Mutating a minibinder against a JAB domain-containing protein

The target is a JAB domain-containing protein from Sphingobacterium, possibly a single domain of it.

Target sequence: MENYYELNEIKVSYKPAFNLTERPLVNSSAKIAKLLRDIWDDDTIQLFETFKVIFLNAQIKILGVMDIGLGGTDSTPVDVRRIFSTALLCNSVNIILSHNHPSGNLQPSNADRLITSRIIEAGELLNIKVLDHIIITENGYLSFSDEGFM

Starting binder sequence: MKLTREEFKEIIAYLRQLAQEALRNGLSSPEGQAAFRALAEMLDAAFDKAEEQGLIDFDLDRRH

Computed backbone of the complex, before any changes:
Amino acid sequence: MENYYELNEIKVSYKPAFNLTERPLVNSSAKIAKLLRDIWDDDTIQLFETFKVIFLNAQIKILGVMDIGLGGTDSTPVDVRRIFSTALLCNSVNIILSHNHPSGNLQPSNADRLITSRIIEAGELLNIKVLDHIIITENGYLSFSDEGFM
Amino acid sequence: MKLTREEFKEIIAYLRQLAQEALRNGLSSPEGQAAFRALAEMLDAAFDKAEEQGLIDFDLDRRH
Repeated sequence: MENYYELNEIKVSYKPAFNLTERPLVNSSAKIAKLLRDIWDDDTIQLFETFKVIFLNAQIKILGVMDIGLGGTDSTPVDVRRIFSTALLCNSVNIILSHNHPSGNLQPSNADRLITSRIIEAGELLNIKVLDHIIITENGYLSFSDEGFM
Repeated sequence: MKLTREEFKEIIAYLRQLAQEALRNGLSSPEGQAAFRALAEMLDAAFDKAEEQGLIDFDLDRRH
């Protein structure tokens, strides 16, 4: 059963596992990417850019996943305020950022790098750690943390 | 009234405690949902003040 929080007309899906003991432990970029691949819409991953945030508790177990910019354009505005308000309201202290590149290019843009840096800075003030930023494509993924971008 | 970085962090810690209590009590009742909505409003007000004073910058629309 999905639990939803509606904040400022953006729907947040909060999807606890069947119970707390079954929530996946996310402990590597490859496992994160596999999870993201499983939940990403195969029909749109090559069509438009979307941004998803995974909220995690202190034990690195998934609390939920939120879609941020379901705008359906070539770029997705990222509502940083909503990321952090949601994290605080669901008592998340660790988050993972993710988005797809419809083109299949795994390289982060300058805008990707800048927004990631700004989200990390805001998280430090709010005591919420950004663990990684994953770029997903039809055929692969890139982890900011693995590649030294953060 | 000016809000220091430390005072803002204390407000956030307090609101996080309230969120934990609200979540523990559950969101299925009208009382629980009203409490959670009130908490979201308090958080928005805290964010408004912090942004107004330059403690945090949420304006990060970086893609065209």

Every structure and every effect on binding here is a model's prediction, presumably reasonable but never measured.

Q: What happens to affinity when phenylalanine 47 to glutamine and phenylalanine 58 to asparagine are introduced into the starting binder, our first template?

A: Predicted affinity falls sharply. In the template, Phe47 on the second helix lies against the target's Arg81, Phe84, Ser85, Leu88 and Leu126, while Phe58 in the tail loop covers target Val80 and Arg81. The mutant cannot be placed reliably, probably because polar amides are poor substitutes on this largely hydrophobic surface.

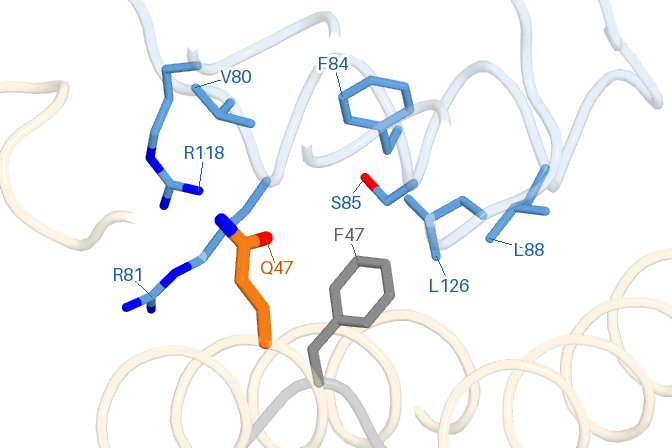
Phenylalanine 47 to glutamine near Arg81, Phe84 and Leu88, with the old side chain gray, the new one orange and target residues blue. Throughout, dashed lines are the polar contacts of just the one model drawn; the text follows the consensus of the predictions, so the two can differ.

Q: Classify the effect of arginine 16 to aspartate with phenylalanine 36 to tryptophan on affinity: enhancing, neutral or detrimental?

A: Strongly detrimental, as modelled. Arg16 on the first helix hydrogen-bonds to the backbone of target Leu126. Aspartate, short and unable to donate that bond, only grazes target Leu88 and Asn91. Trp36 keeps the second helix's contact with target Leu89, so position 16 is the likelier cause.

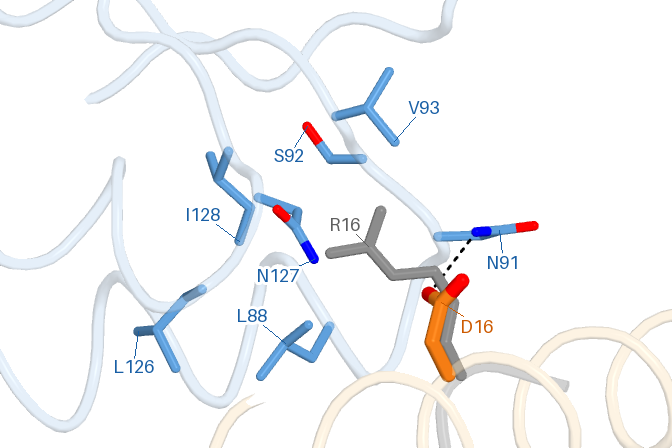
Arginine 16 to aspartate, with target Leu88, Asn91 and Leu126.

Q: How do glutamate 51 to arginine and leucine 60 to valine affect recognition of the target?

A: Recognition is predicted to suffer. Glu51 on the second helix forms a salt bridge with target Arg81, and arginine replaces that attraction with a nearby positive charge. Val60 in the tail still meets target Ile115 and Arg118, though binder Ala40 leaves target Leu89. Repulsion is a plausible explanation, but the shorter valine may contribute.

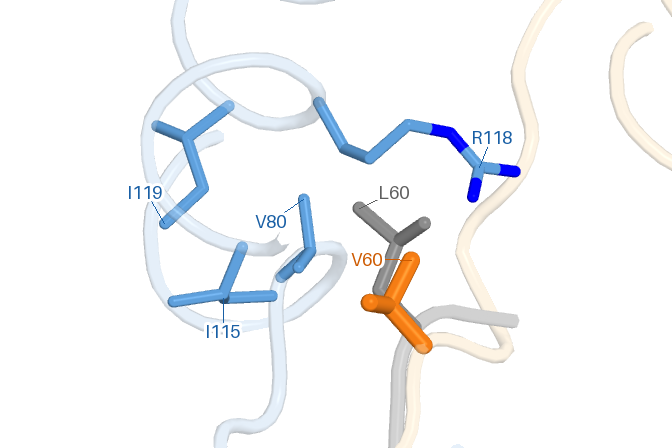
Leucine 60 to valine, with target Ile115 and Arg118.

Q: Is the mutant combining leucine 23 to lysine and aspartate 48 to alanine a poorer binder than the template?

A: Yes, it is predicted to be much poorer. Leu23 on the first helix rests against target Cys90, which lysine only skims. Ala48 on the second helix cannot keep the aspartate's salt bridge to target Arg81. Binder Ala19 and Leu43 also lose touch with target Leu89 and Ser85, respectively, so both hydrophobic fit and charge pairing appear weakened.

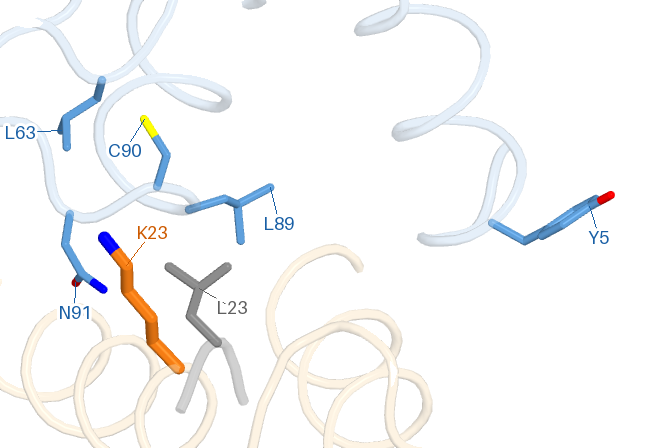
Leucine 23 to lysine, with target Leu63, Cys90 and Asn91.

Q: What happens to affinity with aspartate 44 to threonine and leucine 60 to methionine?

A: Computed affinity falls. Thr44 on the second helix retains the backbone hydrogen bond with target Arg81 but, being neutral, gives up the salt bridge. Met60 keeps the leucine's partners and also reaches target Val80, while binder Ala40 leaves target Leu89. The missing negative charge may outweigh anything methionine adds.

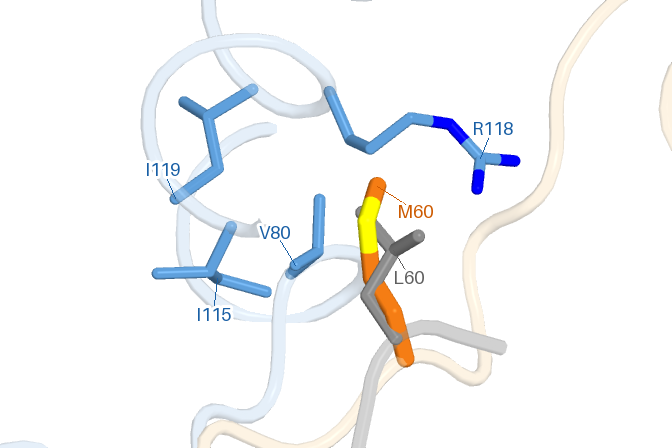
Leucine 60 to methionine, with target Val80, Ile115 and Arg118.

Q: Is leucine 39 to phenylalanine with phenylalanine 47 to glutamate enhancing, neutral or detrimental?

A: Highly detrimental, by prediction. Glu47 gains a salt bridge to target Arg81 but abandons Phe84, Ser85, Leu88 and Leu126. Position 39 on the second helix moves from target Leu89 to Leu88, and the whole binder shifts. Its Arg16 finds target Leu88 and Asn91, while Phe8, Lys9 and Ile12 each lose a leucine partner. An extra charge pair apparently cannot repay the lost hydrophobic contact.

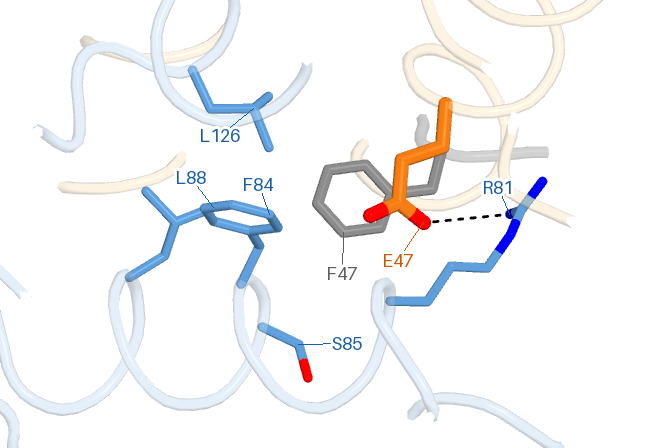
Phenylalanine 47 to glutamate, with target Arg81, Phe84 and Leu88.

Q: Could you explain the effect of alanine 19 to leucine and phenylalanine 58 to tyrosine on recognition?

A: Modelled recognition suffers badly. In the template, Ala19 on the first helix sits against target Leu89, and Phe58 against Val80 and Arg81. The mutant has no dependable placement, so its contacts are unknown. Leucine might crowd the alanine's space, or tyrosine's hydroxyl might be awkward to bury.

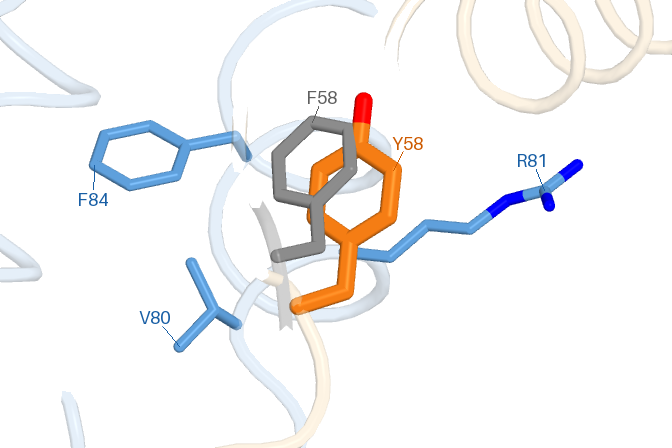
Phenylalanine 58 to tyrosine, with target Val80, Arg81 and Phe84.

Q: Does arginine 16 to histidine with aspartate 61 to lysine give a poorer binder than the template?

A: No, it gives a better predicted binder and becomes the template. His16 preserves the hydrogen bond to the target's Leu126 backbone and adds contact with Leu88, Asn127 and Ile128. In the tail, Lys61 meets target Pro77, whereas aspartate had no lasting partner. Binder Leu23 gains target Asn91, though Ile12 loses target Leu88 and Ala19 loses Leu89. A compact ring that still donates a hydrogen bond seems well suited here, but either mutation could supply the gain.

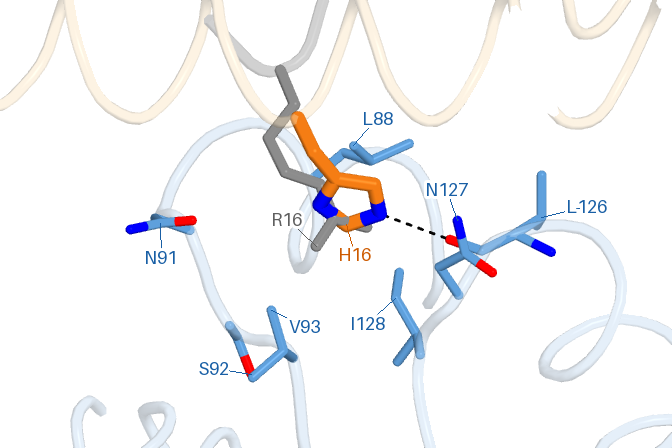
Arginine 16 to histidine, with target Leu88, Leu126, Asn127 and Ile128.

Q: What happens to affinity when this template receives phenylalanine 47 to glutamate and leucine 60 to valine?

A: Expected affinity drops steeply, and no convincing complex emerges. Phe47 fills the middle of the interface, and Leu60 now touches target Val80 as well as Ile115 and Arg118. Both mutants containing Glu47 fare very badly, which suggests that a charge beside target Phe84, Leu88 and Leu126 is costly.

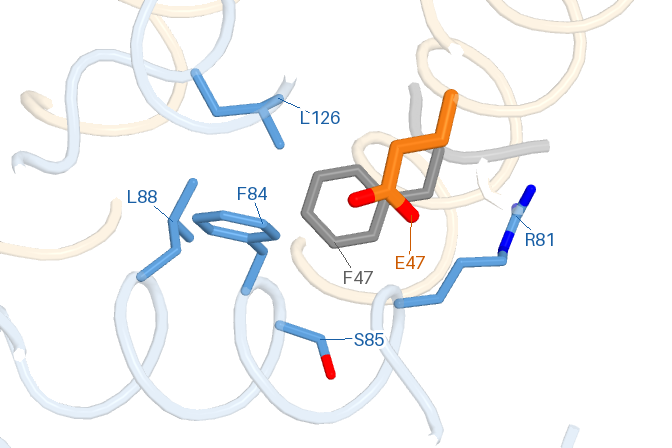
Phenylalanine 47 to glutamate, with target Phe84, Leu88 and Leu126.

Q: Classify lysine 9 to proline with leucine 43 to phenylalanine: enhancing, neutral or detrimental?

A: Severely detrimental in the model, which finds no trustworthy binding arrangement. Lys9 on the first helix leans on target Leu125, and Leu43 on the second nestles against target Ser85, Leu88 and Leu89. Proline lacks the backbone hydrogen that a helix needs, and phenylalanine may overfill its site. Either could be responsible.

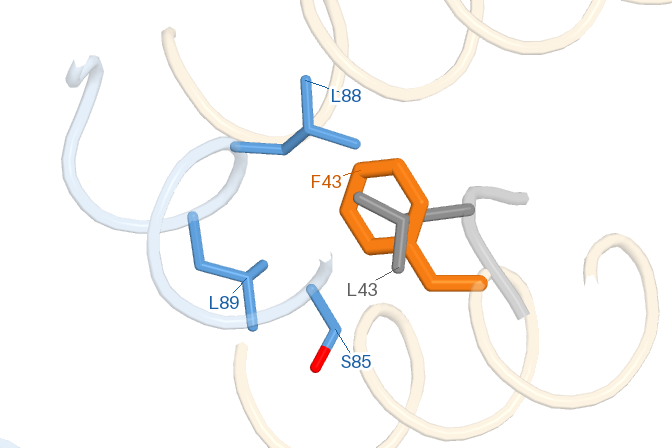
Leucine 43 to phenylalanine, with target Ser85, Leu88 and Leu89.

Q: How well is the target recognised after arginine 5 to histidine and leucine 60 to isoleucine?

A: Less well, according to the prediction. Arg5, early in the first helix, lies along target Leu125, which the shorter histidine hardly reaches. Ile60 keeps the leucine's partners, and binder Phe36 gains target Leu7. Reduced cover of Leu125 is the visible loss, although isoleucine's different branching may also matter.

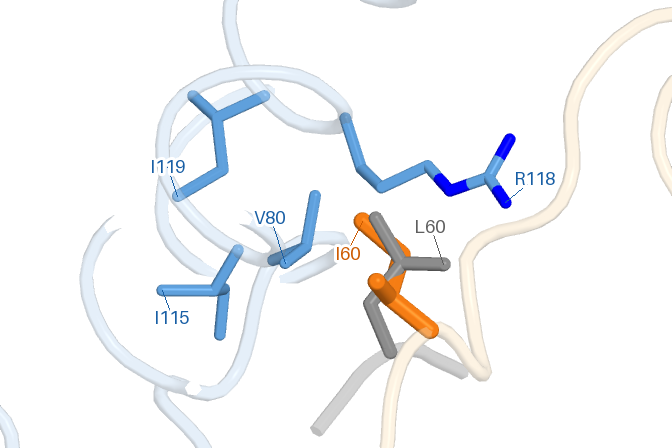
Leucine 60 to isoleucine near target Val80, Ile115 and Arg118, with the old binder laid onto the new pose.

Q: Is the mutant with phenylalanine 36 to isoleucine and phenylalanine 58 to tyrosine a poorer binder than the template?

A: Yes, far poorer by prediction. Ile36 keeps target Leu89 and adds Leu7, but Tyr58 holds only Val80, letting go of Arg81. The binder's Glu51 also loses its salt bridge to Arg81, while Leu23 and Ala40 leave target Cys90 and Leu89, respectively. Tyrosine 58 now features in two large declines, hinting that its hydroxyl disturbs the surroundings of Arg81.

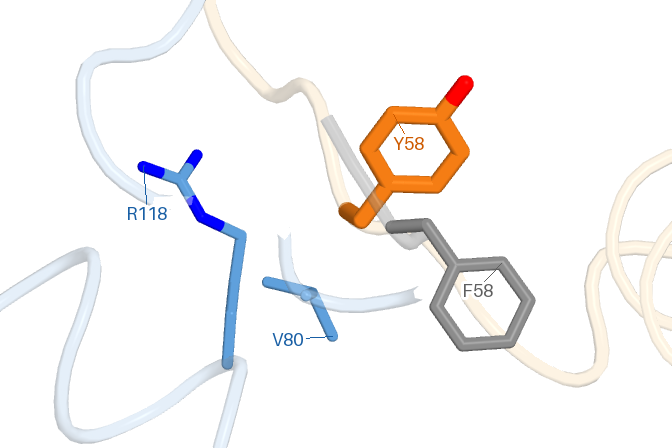
Phenylalanine 58 to tyrosine near target Val80 and Arg118, with the old binder laid onto the new pose.

Q: What do aspartate 48 to serine and glutamate 51 to aspartate do to affinity?

A: Predicted affinity falls greatly, and the binder's position becomes uncertain. Both original residues form salt bridges with target Arg81. Serine removes one charge and aspartate holds the other on a shorter arm, so both charge and reach may matter here.

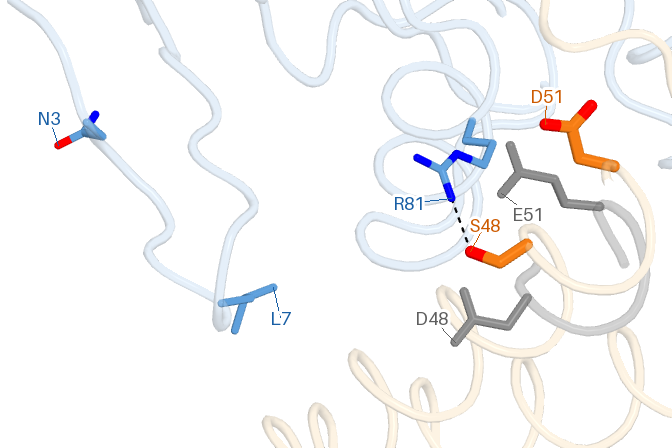
Aspartate 48 to serine and glutamate 51 to aspartate, with target Asn3, Leu7 and Arg81.

Q: Is leucine 39 to tyrosine with histidine 64 to tyrosine enhancing, neutral or detrimental?

A: The computed effect is strongly detrimental. Tyr39 keeps target Leu89, adds Leu88 and hydrogen-bonds to its backbone. At the tail's tip, where histidine had no consistent partner, Tyr64 touches target Glu49 and hydrogen-bonds with Thr76 and, backbone to backbone, Asp74. Meanwhile, binder His16 loses target Asn127 and Ile128, and Leu23 loses Cys90. Bulk at 39 may displace the first helix, but the contacts do not readily explain so large a decline.

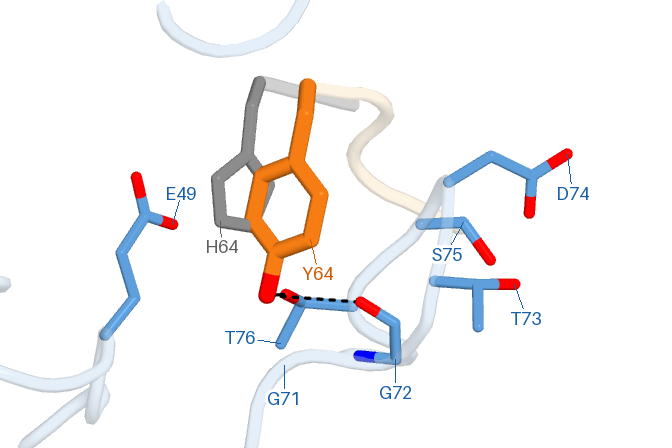
Histidine 64 to tyrosine, with target Glu49, Asp74 and Thr76.

Q: Could you describe how leucine 43 to isoleucine and phenylalanine 47 to leucine affect recognition?

A: Predicted recognition improves, and this mutant becomes the template. Ile43 keeps target Ser85, Leu88 and Leu89. Leu47 keeps Arg81, Ser85 and Leu126 but releases Phe84 and Leu88. Binder Ala19 gains target Asn91, while His16 loses Asn127 and Ala40 loses Leu89. These contacts leave the gain unexplained, though the pair may seat the helix more comfortably. Unlike glutamine or glutamate, leucine keeps position 47 hydrophobic.

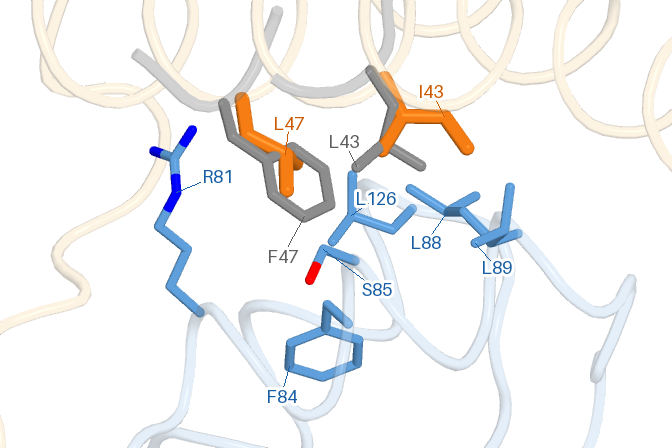
Phenylalanine 47 to leucine and leucine 43 to isoleucine, with target Arg81, Ser85, Leu88, Leu89 and Leu126.

Q: Do phenylalanine 8 to alanine and phenylalanine 58 to isoleucine make a poorer binder than this template?

A: Yes, a much poorer one is predicted, with no reliable placement. Phe8 on the first helix covers target Leu125 and Leu126, and Phe58 covers Val80 and Arg81. Alanine offers little surface and isoleucine lacks the flat ring, so two separate parts of the interface probably loosen.

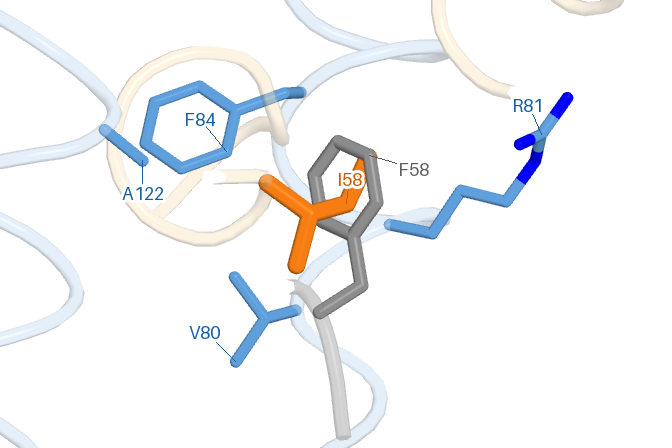
Phenylalanine 58 to isoleucine near target Val80, Arg81 and Phe84, with the mutant laid onto the template's pose.

Q: What happens to affinity with arginine 5 to tyrosine and phenylalanine 8 to alanine?

A: Modelled affinity falls a long way. Tyr5 stays against target Leu125 and adds a hydrogen bond to its backbone, but Ala8 scarcely meets Leu125 and loses Leu126. Target Asn91 gains a hydrogen bond from binder His16 and loses contact with Leu23. The new polar bonds seem unable to replace the ring at position 8.

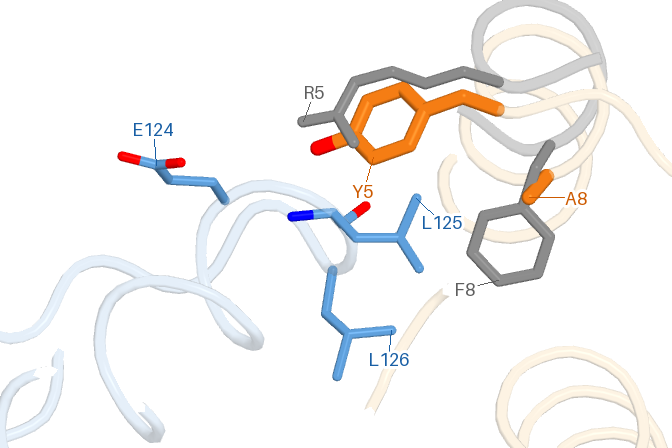
Arginine 5 to tyrosine and phenylalanine 8 to alanine, with target Glu124, Leu125 and Leu126.

The best design overall carries arginine 16 to histidine, leucine 43 to isoleucine, phenylalanine 47 to leucine and aspartate 61 to lysine. Its predicted binding is far better than the starting binder's, and its interface is modelled with confidence, although Lys61 no longer holds a steady target contact.

Final binder sequence: MKLTREEFKEIIAYLHQLAQEALRNGLSSPEGQAAFRALAEMIDAALDKAEEQGLIDFDLKRRH

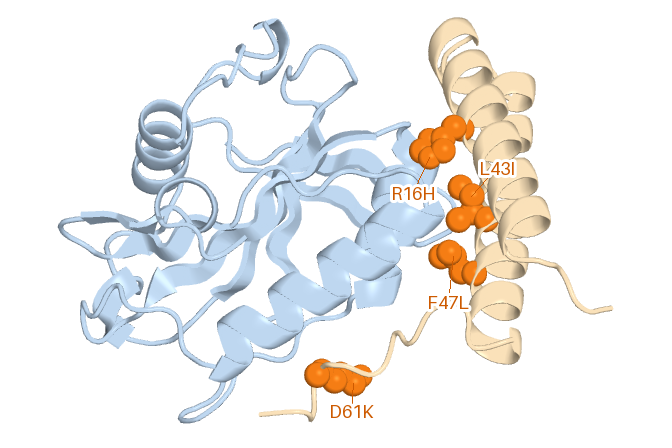
The final complex, with the target pale blue, the binder pale orange and side chains that differ from the start as orange spheres.

Since mutations come in pairs, preferences at single positions remain inferences. The predictions favor hydrophobic cover of the target's helical face: binder Phe8 over target Leu125 and Leu126, Leu23 at Cys90, Phe36 and Leu39 at Leu89, and aliphatic Ile43 and Leu47 around Ser85. In the tail, they favor Phe58 against target Val80 and Arg81, and Leu60 against Ile115 and Arg118.

They also favor surrounding target Arg81 with the binder's acidic Asp44, Asp48 and Glu51, and placing a hydrogen-bond donor such as histidine at 16 for the target's Leu126 backbone. They argue against polar residues at 47, aromatic bulk at 39 or 43, shrinking Phe8, replacing Phe58, proline in the first helix, and removing or reversing the negative charges beside Arg81.